Engineer: How does an antibody grip a helical surface crowded with lysines and arginines, with acidic and hydrophobic side chains scattered among them? That is the problem posed by this site on a bacterial DUF86 domain-containing protein.

The target sequence is: MSTQDKDISIYFKHIKDSCNRIGRFIRGVSYSKLLGDELIQNAVIRQLEVIGEATRQIPQEVRAKYKQVNWDDIVGMRDKLVHDYIGVDLEVVWKASTTDVPILRKLILKILKEDFI

The starting antibody Fv is: VH: EVQLQESGPSLVKPSQTLSLTCSVTGDEVEFGFWSWIRKFPGNKLEYMGYIDEDGGTKYHPSLKSRISITRDTSKNQYYLQLNSVTTEDTATYYCASGADAVWGAGTTVTVSS VL: DIVLTQSPATLSVTPGDSVSLSCRASQSSESKLHWYQQKSHESPRLLIKYTSNLMSGIPSRFSGSGSGTDFTLSINSVETEDFGMYFCQQYHNGILTFGGGTKLEIK

A model of the two together, with the target as the first chain:
Amino acid sequence: MSTQDKDISIYFKHIKDSCNRIGRFIRGVSYSKLLGDELIQNAVIRQLEVIGEATRQIPQEVRAKYKQVNWDDIVGMRDKLVHDYIGVDLEVVWKASTTDVPILRKLILKILKEDFI
Amino acid sequence: EVQLQESGPSLVKPSQTLSLTCSVTGDEVEFGFWSWIRKFPGNKLEYMGYIDEDGGTKYHPSLKSRISITRDTSKNQYYLQLNSVTTEDTATYYCASGADAVWGAGTTVTVSS
Amino acid sequence: DIVLTQSPATLSVTPGDSVSLSCRASQSSESKLHWYQQKSHESPRLLIKYTSNLMSGIPSRFSGSGSGTDFTLSINSVETEDFGMYFCQQYHNGILTFGGGTKLEIK
Repeated sequence: MSTQDKDISIYFKHIKDSCNRIGRFIRGVSYSKLLGDELIQNAVIRQLEVIGEATRQIPQEVRAKYKQVNWDDIVGMRDKLVHDYIGVDLEVVWKASTTDVPILRKLILKILKEDFI
Repeated sequence: EVQLQESGPSLVKPSQTLSLTCSVTGDEVEFGFWSWIRKFPGNKLEYMGYIDEDGGTKYHPSLKSRISITRDTSKNQYYLQLNSVTTEDTATYYCASGADAVWGAGTTVTVSS
Repeated sequence: DIVLTQSPATLSVTPGDSVSLSCRASQSSESKLHWYQQKSHESPRLLIKYTSNLMSGIPSRFSGSGSGTDFTLSINSVETEDFGMYFCQQYHNGILTFGGGTKLEIK
């Protein structure tokens, strides 16, 4: 029926939801607490993976319309966080969750508010 | 699952300020944008405005002089104030999530002497 | 500002009839026209996004079409649960605008 059978706004909403979850998980959390708490670590890392997966589902032509989002950084961040078996750098996790995710969340909310409702 | 619930008075006198609260569960007011919509007798809907993640607001031009939308992220609530109401402000008021198209159940407010 | 004009204001039908509800925009929406249903004593429910994208859980008897300024919501074989108000909605310059509504009622 529709020439666009897939509502691509759902991927932006998934990114938003994961950003919000990360914000909740680290609320009041210091870097030293993150280093010592595997539950928080794993919760944040999982949500960063979801952000990367949702980003890859957004068609390239759609991503090209939103140049204010650094799509390569989002994909690159996921790769730095998830190596084959080990190699998670918790300083990178901390920077992503406290700096990069809040910026991404604001950009995603702006896109949703202006173009998708 | 996000849920929104309106609360406030069901009766307000003309010239007073209408004040409503929207309580949000299942999502964070801090991290989204949140709307007020009203439905008049006769089933016409009017979008009143929103508050965004930075606390910025956007209002319908016809209401801009009388409306204020605010939030309290520590209570996970956001609020509507509509000043100097008249009987023409009698309506069912809804709060709604901007990102998820989820609406509250609505609260009916009558403006009458 | 955008004005959305819905017609007819009321549409009386018998269950089983197929119907079309019209929405005309004063300016092109570029397929950003949405449809809501509101039944008695309920909140509005989003049926269709972007002219023709049926929301999850909405029966396939509902469909949307249109382009430019003219849009249609179609219901094939109306069921008793479909009676209620239908609104079109468009986003423009940060403000959502609703049409005046069409009441779908039993004949």

Analyst: Everything said here about binding, structures and outcomes alike, is computed rather than measured. Numbering is sequential along each chain and follows no antibody scheme. Antibody residues are marked heavy or light, and unmarked residues belong to the target. Each round is compared with the baseline, the best design so far.

Engineer: What happens with heavy Glu53His in CDR-H2 and light Asn53Ser in CDR-L2?

Analyst: The predicted effect is negative. Heavy Glu53 rests against Leu109 and forms a salt bridge with Lys113, while light Asn53 only grazes Gln4. The variant has no reliable pose. Losing the charge pair is a plausible cause, but the two substitutions cannot be separated.

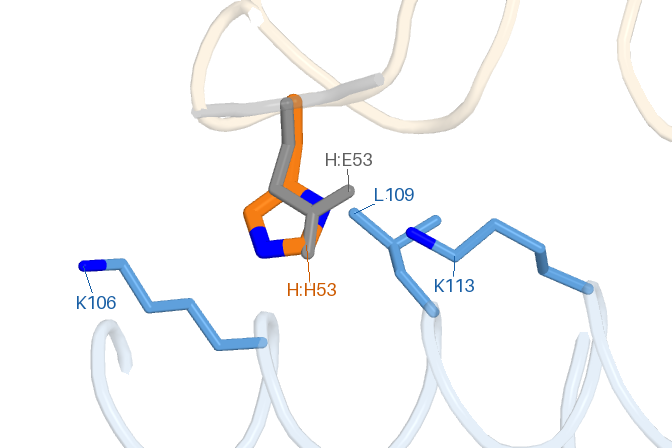
Heavy Glu53His is laid onto the earlier pose near Lys106, Leu109 and Lys113, with the old side chain gray, the new one orange and target residues blue. Only one of the repeated predictions is pictured each time, with dashes for its possible hydrogen bonds; only those that persist from model to model count as bonds in the text.

Engineer: And heavy Phe33Glu, in CDR-H1?

Analyst: That variant is expected to be a weaker binder. The ring lies against Leu109, Leu112 and Lys113. No dependable pose emerges with glutamate, whose charge probably suits the two leucines poorly.

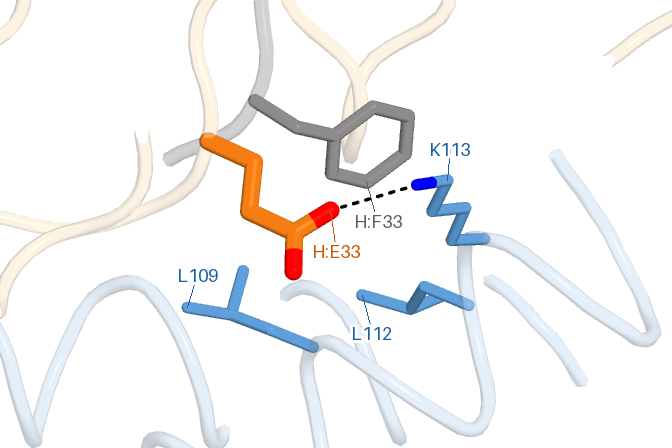
Heavy Phe33Glu is shown with target Leu109, Leu112 and Lys113.

Engineer: What about light Tyr50Trp, in CDR-L2?

Analyst: Its predicted effect is negative. The tyrosine sits against Phe116 and hydrogen-bonds to its backbone. Tryptophan is bulkier and lacks the hydroxyl, but the variant's placement is too uncertain to show what matters.

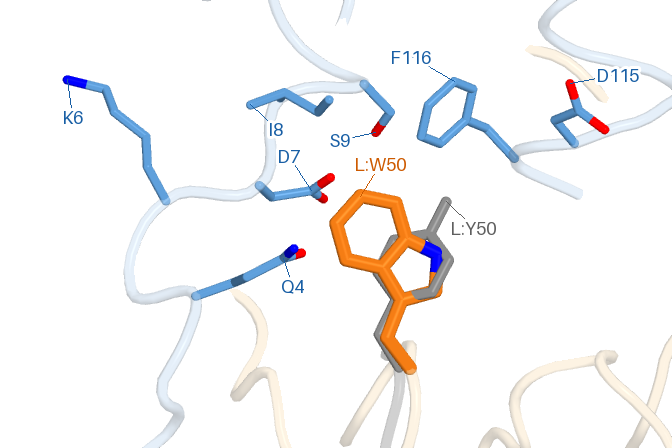
Light Tyr50Trp is laid onto the earlier pose near target Asp7, Ser9, Asp115 and Phe116.

Engineer: How does heavy Phe31His, in CDR-H1, fare?

Analyst: A weaker binder is expected. Phenylalanine covers Asn20, Gly23 and Arg105, where glycine's lack of a side chain presumably lets a ring lie close to the helix. The smaller, more polar histidine may fill that space less well, though it yields no trustworthy pose.

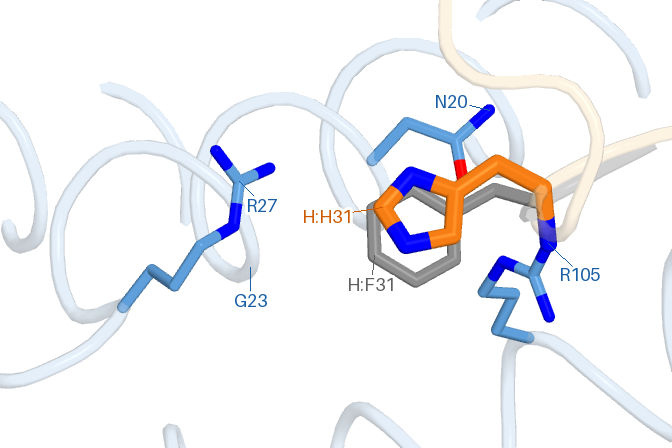
Heavy Phe31His is shown with target Asn20, Gly23, Arg27 and Arg105.

Engineer: What does light Ser31Asn do in CDR-L1?

Analyst: The predicted effect is positive, and this becomes the baseline. Neither side chain holds a steady contact with the target in this comparison, so the contacts do not explain the gain.

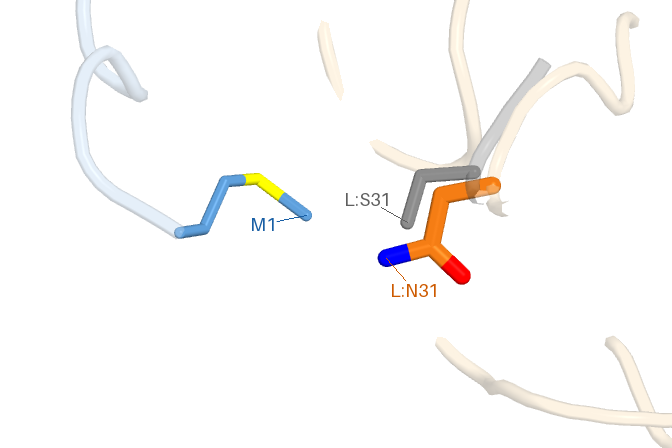
Light Ser31Asn is shown with target Met1.

Engineer: And heavy Glu28Phe, in CDR-H1?

Analyst: This is expected to be a much stronger binder, and it is carried forward. Glutamate lies against Arg24 and pairs with Arg27, whereas phenylalanine rests on both. Arginine's flat guanidinium group and carbon stem can make good partners for an aromatic ring.

The neighbours may contribute too. Heavy Asp27 gives up its bridge to Lys16, escapes the like charge of Asp17, settles against Asn20 and pairs with Arg24. Heavy Glu30 supplies a bridge to Arg27, while light Lys49 loses its bridge to Asp7.

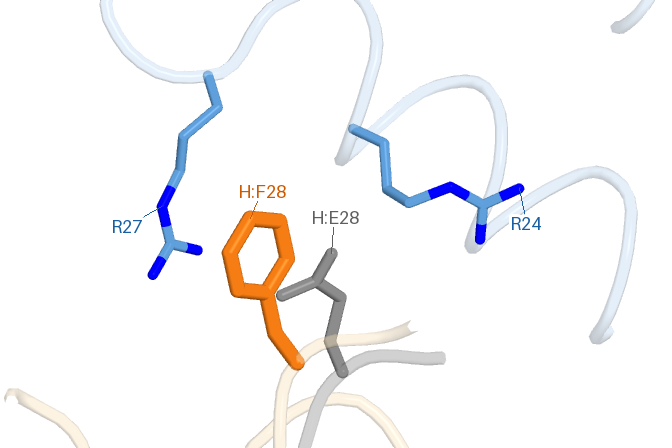
Heavy Glu28Phe is shown with target Arg24 and Arg27.

Engineer: What comes of light Gly94Leu, in CDR-L3?

Analyst: Predicted binding is about the same, so the baseline stays. Neither residue steadily reaches the target, which suggests the added hydrocarbon has nothing there to cover. Light Tyr50 loses contact with Asp7 at no evident cost.

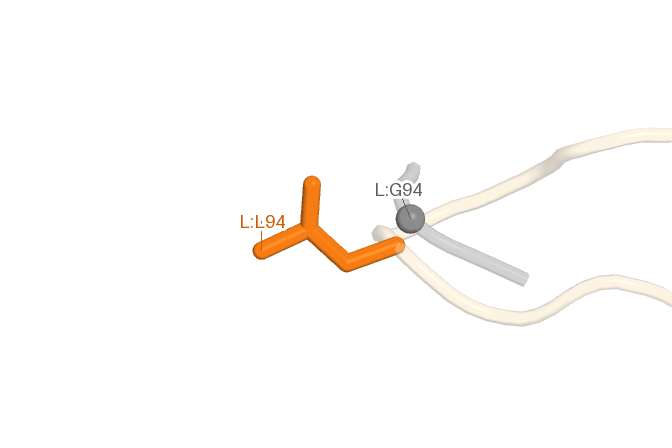
Light Gly94Leu is shown with no target residue close enough to draw.

Engineer: How about heavy Glu30Asp in CDR-H1 together with light Tyr50Leu?

Analyst: The predicted effect is strongly negative. Heavy Asp30 keeps the bridge to Arg27, and light Leu50 touches Asp115 and Phe116 where tyrosine touches Asp7 and Phe116. The pose shifts: heavy Phe28 comes off Arg27, and heavy Asp27 leaves Arg24 for Lys16, close to Asp17 again. Undoing that arrangement may explain the loss, but either substitution could be responsible.

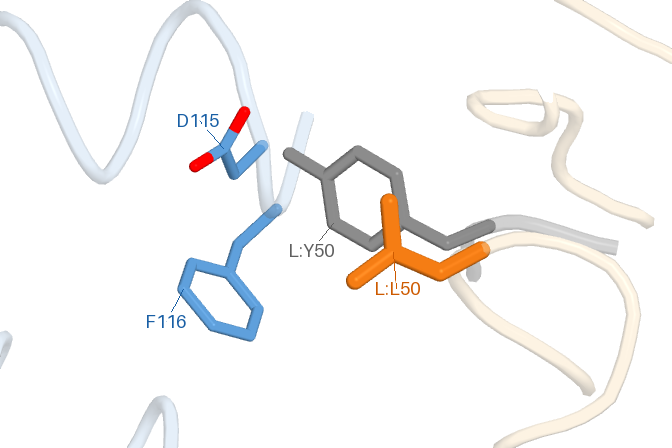
Light Tyr50Leu is shown near target Asp115 and Phe116, with the old binder laid onto the new pose.

Engineer: What about heavy Asp27Glu in CDR-H1 with light Asn93Lys in CDR-L3?

Analyst: The pair is expected to give a stronger binder, and both enter the baseline. Heavy Glu27 keeps the hydrogen bond and packing with Asn20 and the bridge to Arg24, and its longer chain also lies against that arginine. Light position 93 has no steady contact before or after. This round alone cannot assign the credit.

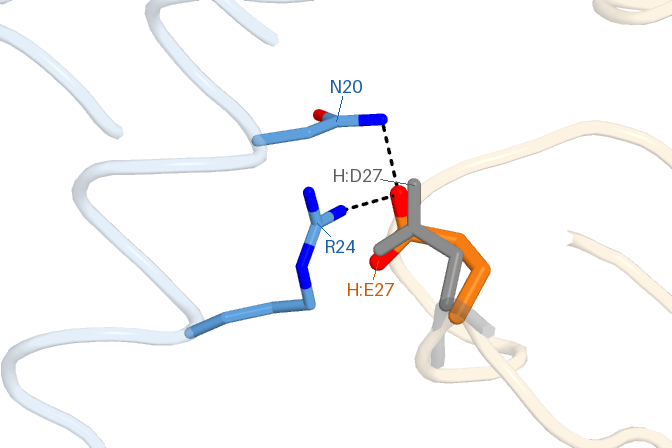
Heavy Asp27Glu is shown with target Asn20 and Arg24.

Engineer: And heavy Gly98Leu, in CDR-H3?

Analyst: Here the predicted effect is positive, and the leucine is kept. Glycine makes no lasting contact, while leucine reaches Ile117, the target's last residue. Burying these two hydrophobic side chains together probably helps. Heavy Asp100 also gains a salt bridge to Lys13.

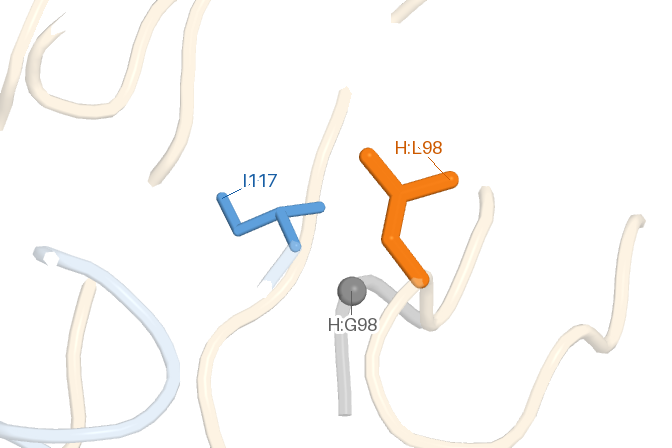
Heavy Gly98Leu is shown with target Ile117.

Engineer: What follows from heavy Phe31Glu plus light Tyr91His in CDR-L3?

Analyst: A much weaker binder is expected. Heavy Glu31 still touches Asn20 and gains a bridge to Arg24, but loses the ring's contacts with Gly23 and Arg105. Light His91 keeps a hydrogen bond to the Lys113 backbone and trades the one to Glu114 for Ile117. The pose shifts, and heavy Glu27 loses its hold on Asn20. Harm from removing heavy Phe31 would fit the earlier histidine result, though this round does not isolate it.

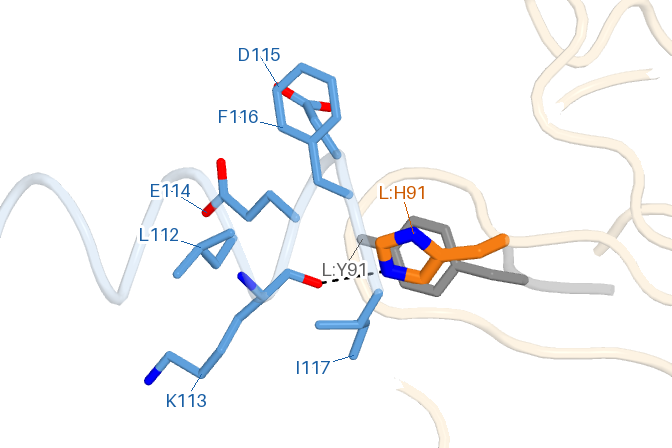
Light Tyr91His is shown with target Leu112 through Ile117.

Engineer: How does heavy Gly26Ala, in CDR-H1, fare?

Analyst: The predicted effect is neutral, and glycine stays. Both residues only brush Arg24, so the methyl group seems to add little.

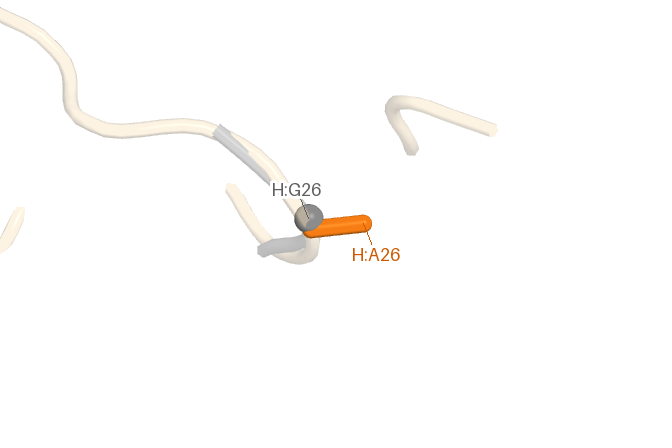
Heavy Gly26Ala is shown with no target residue close enough to draw.

Engineer: What if heavy Glu27Asp restores the starting residue?

Analyst: Expected binding hardly changes, and the baseline keeps glutamate. Aspartate no longer lies against Arg24 but retains that salt bridge and the Asn20 contacts. Either acid appears sufficient. Light Lys93 may therefore have contributed to the earlier paired gain, although no contact shows how.

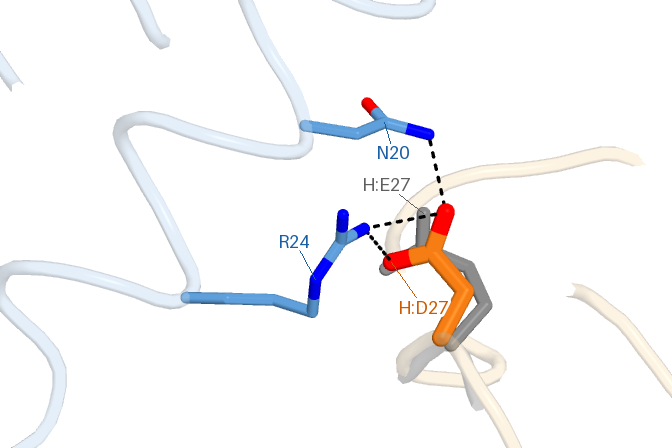
Heavy Glu27Asp is shown with target Asn20 and Arg24.

Engineer: And heavy Phe33Asp?

Analyst: This variant is expected to be a far weaker binder. The ring now spans Leu109, Leu112, Lys113 and Ile117. Aspartate touches Leu109 and pairs with Lys113, while heavy Asp52 loses its own bridge to that lysine. As with glutamate, an acid seems a poor exchange for hydrophobic coverage.

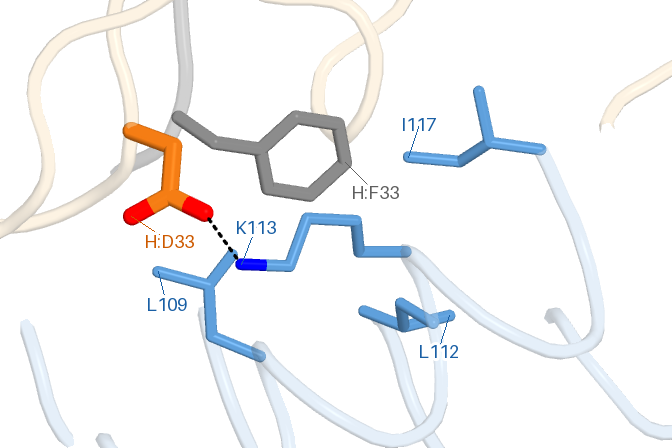
Heavy Phe33Asp is shown with target Leu109, Leu112, Lys113 and Ile117.

Engineer: What does heavy Asp52Gly do in CDR-H2?

Analyst: It has a large negative predicted effect. Aspartate both touches Lys113 and balances its charge. Glycine can do neither and may also loosen the loop, although there is no reliable pose to confirm this.

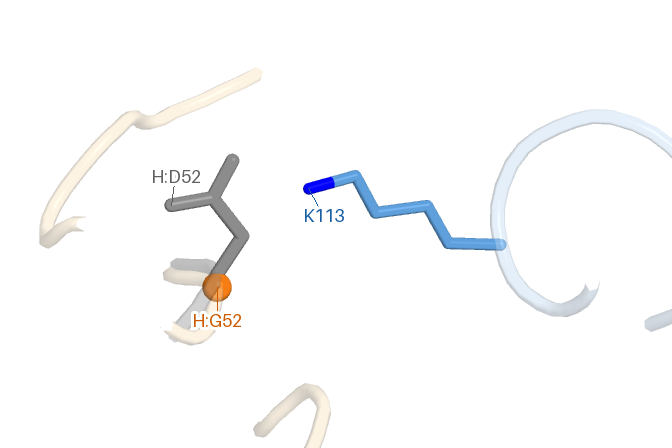
Heavy Asp52Gly is laid onto the earlier pose beside target Lys113.

Engineer: How about light Tyr91Asn?

Analyst: Predicted binding stays level, so tyrosine remains. Tyrosine hydrogen-bonds to the backbones of Lys113 and Glu114, and asparagine to those of Lys113 and Ile117. Packing against Ile117 survives, while that against Glu114 goes. Elsewhere, heavy Glu53 and heavy Asp54 settle against Lys106, and light Lys32 nears the like charge of Lys65. Reaching the backbone with a polar group may matter more here than having a ring.

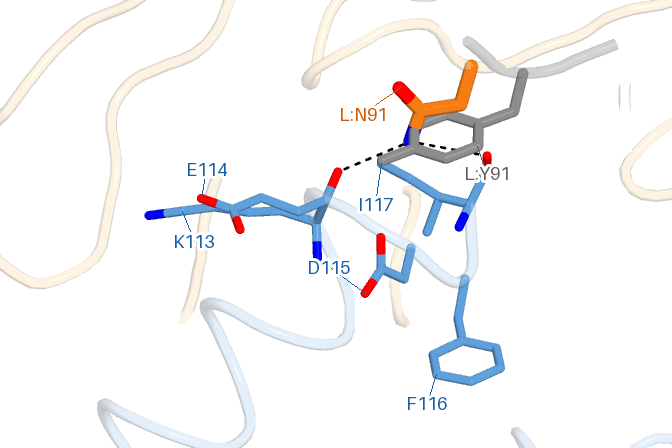
Light Tyr91Asn is shown with target Lys113 through Ile117.

Engineer: What happens with heavy Phe28Ile and heavy Phe31Ile together?

Analyst: The predicted effect is strongly negative. The first ring covers Arg24 and Arg27, and the second Asn20, Gly23 and Arg105. The variant cannot be placed with confidence. Branched isoleucine is hydrophobic too, so a flat aromatic face probably matters at one or both positions.

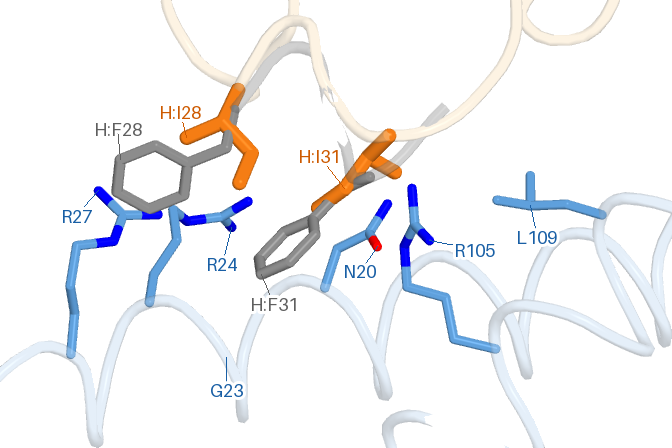
Heavy Phe28Ile and heavy Phe31Ile are shown with target Asn20, Gly23, Arg24, Arg27 and Arg105.

Engineer: And light Tyr50Phe with light Leu96Val in CDR-L3?

Analyst: Neither a stronger nor a weaker binder is expected, and the baseline holds. Light Phe50 keeps the Asp7 contact and adds Phe116, while the shorter light Val96 nearly loses the leucine's contact with Ile117. The hydroxyl looks dispensable, though opposing effects could cancel.

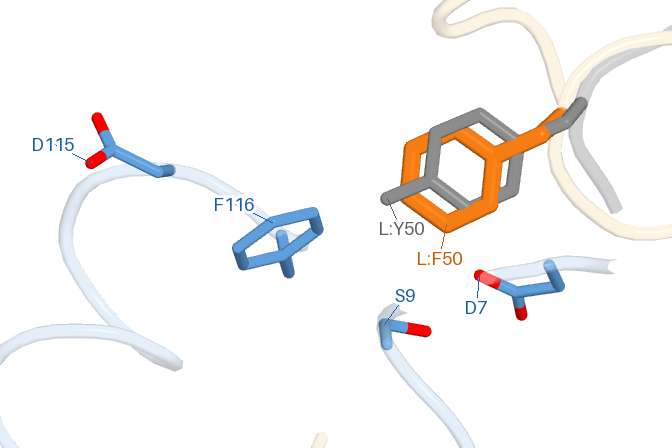
Light Tyr50Phe is shown with target Asp7, Ser9, Asp115 and Phe116.

Engineer: Which design comes out best overall?

Analyst: It carries heavy Asp27Glu, heavy Glu28Phe, heavy Gly98Leu, light Ser31Asn and light Asn93Lys, and is expected to be a much stronger binder than the start. Its interface is confidently predicted and includes a hydrogen bond from light Asn31 to Asp5, which is not steady in the round that introduces it.

Its sequence is: VH: EVQLQESGPSLVKPSQTLSLTCSVTGEFVEFGFWSWIRKFPGNKLEYMGYIDEDGGTKYHPSLKSRISITRDTSKNQYYLQLNSVTTEDTATYYCASLADAVWGAGTTVTVSS VL: DIVLTQSPATLSVTPGDSVSLSCRASQSSENKLHWYQQKSHESPRLLIKYTSNLMSGIPSRFSGSGSGTDFTLSINSVETEDFGMYFCQQYHKGILTFGGGTKLEIK

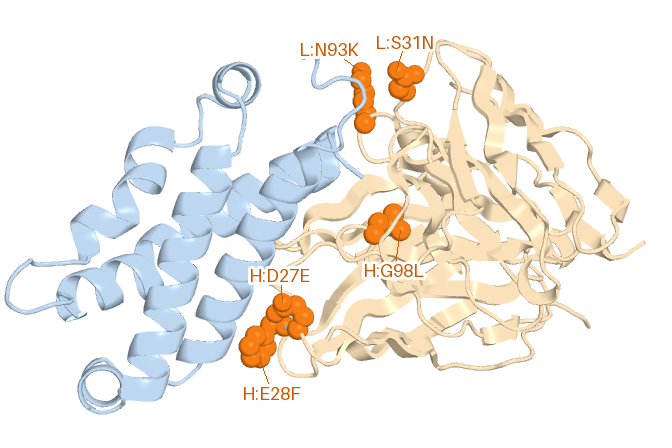
The final complex is shown with the target pale blue, the binder pale orange and the side chains that differ from the start as orange spheres.

Engineer: So what does this target want from a binder?

Analyst: The predictions favor aromatic rings flanked by acids. Phenylalanine suits heavy 28 against Arg24 and Arg27, heavy 31 over Gly23, and heavy 33 on the Leu109 and Leu112 patch, with leucine at heavy 98 covering Ile117. Around them, heavy Asp52 pairs with Lys113 and either acid at heavy 27 with Arg24. Acids at heavy 30, 53, 54 and 100 meet further basic side chains, though their separate worth is unknown. On the light chain, tyrosine or perhaps phenylalanine fits position 50, and position 91 accepts tyrosine or asparagine against the target's backbone.

The predictions disfavor tryptophan at light 50, stripping the side chain from heavy 52, and replacing the heavy-chain rings with polar residues or a pair of isoleucines. Even on this positively charged surface, they favor keeping a well-seated ring over trading it for another salt bridge.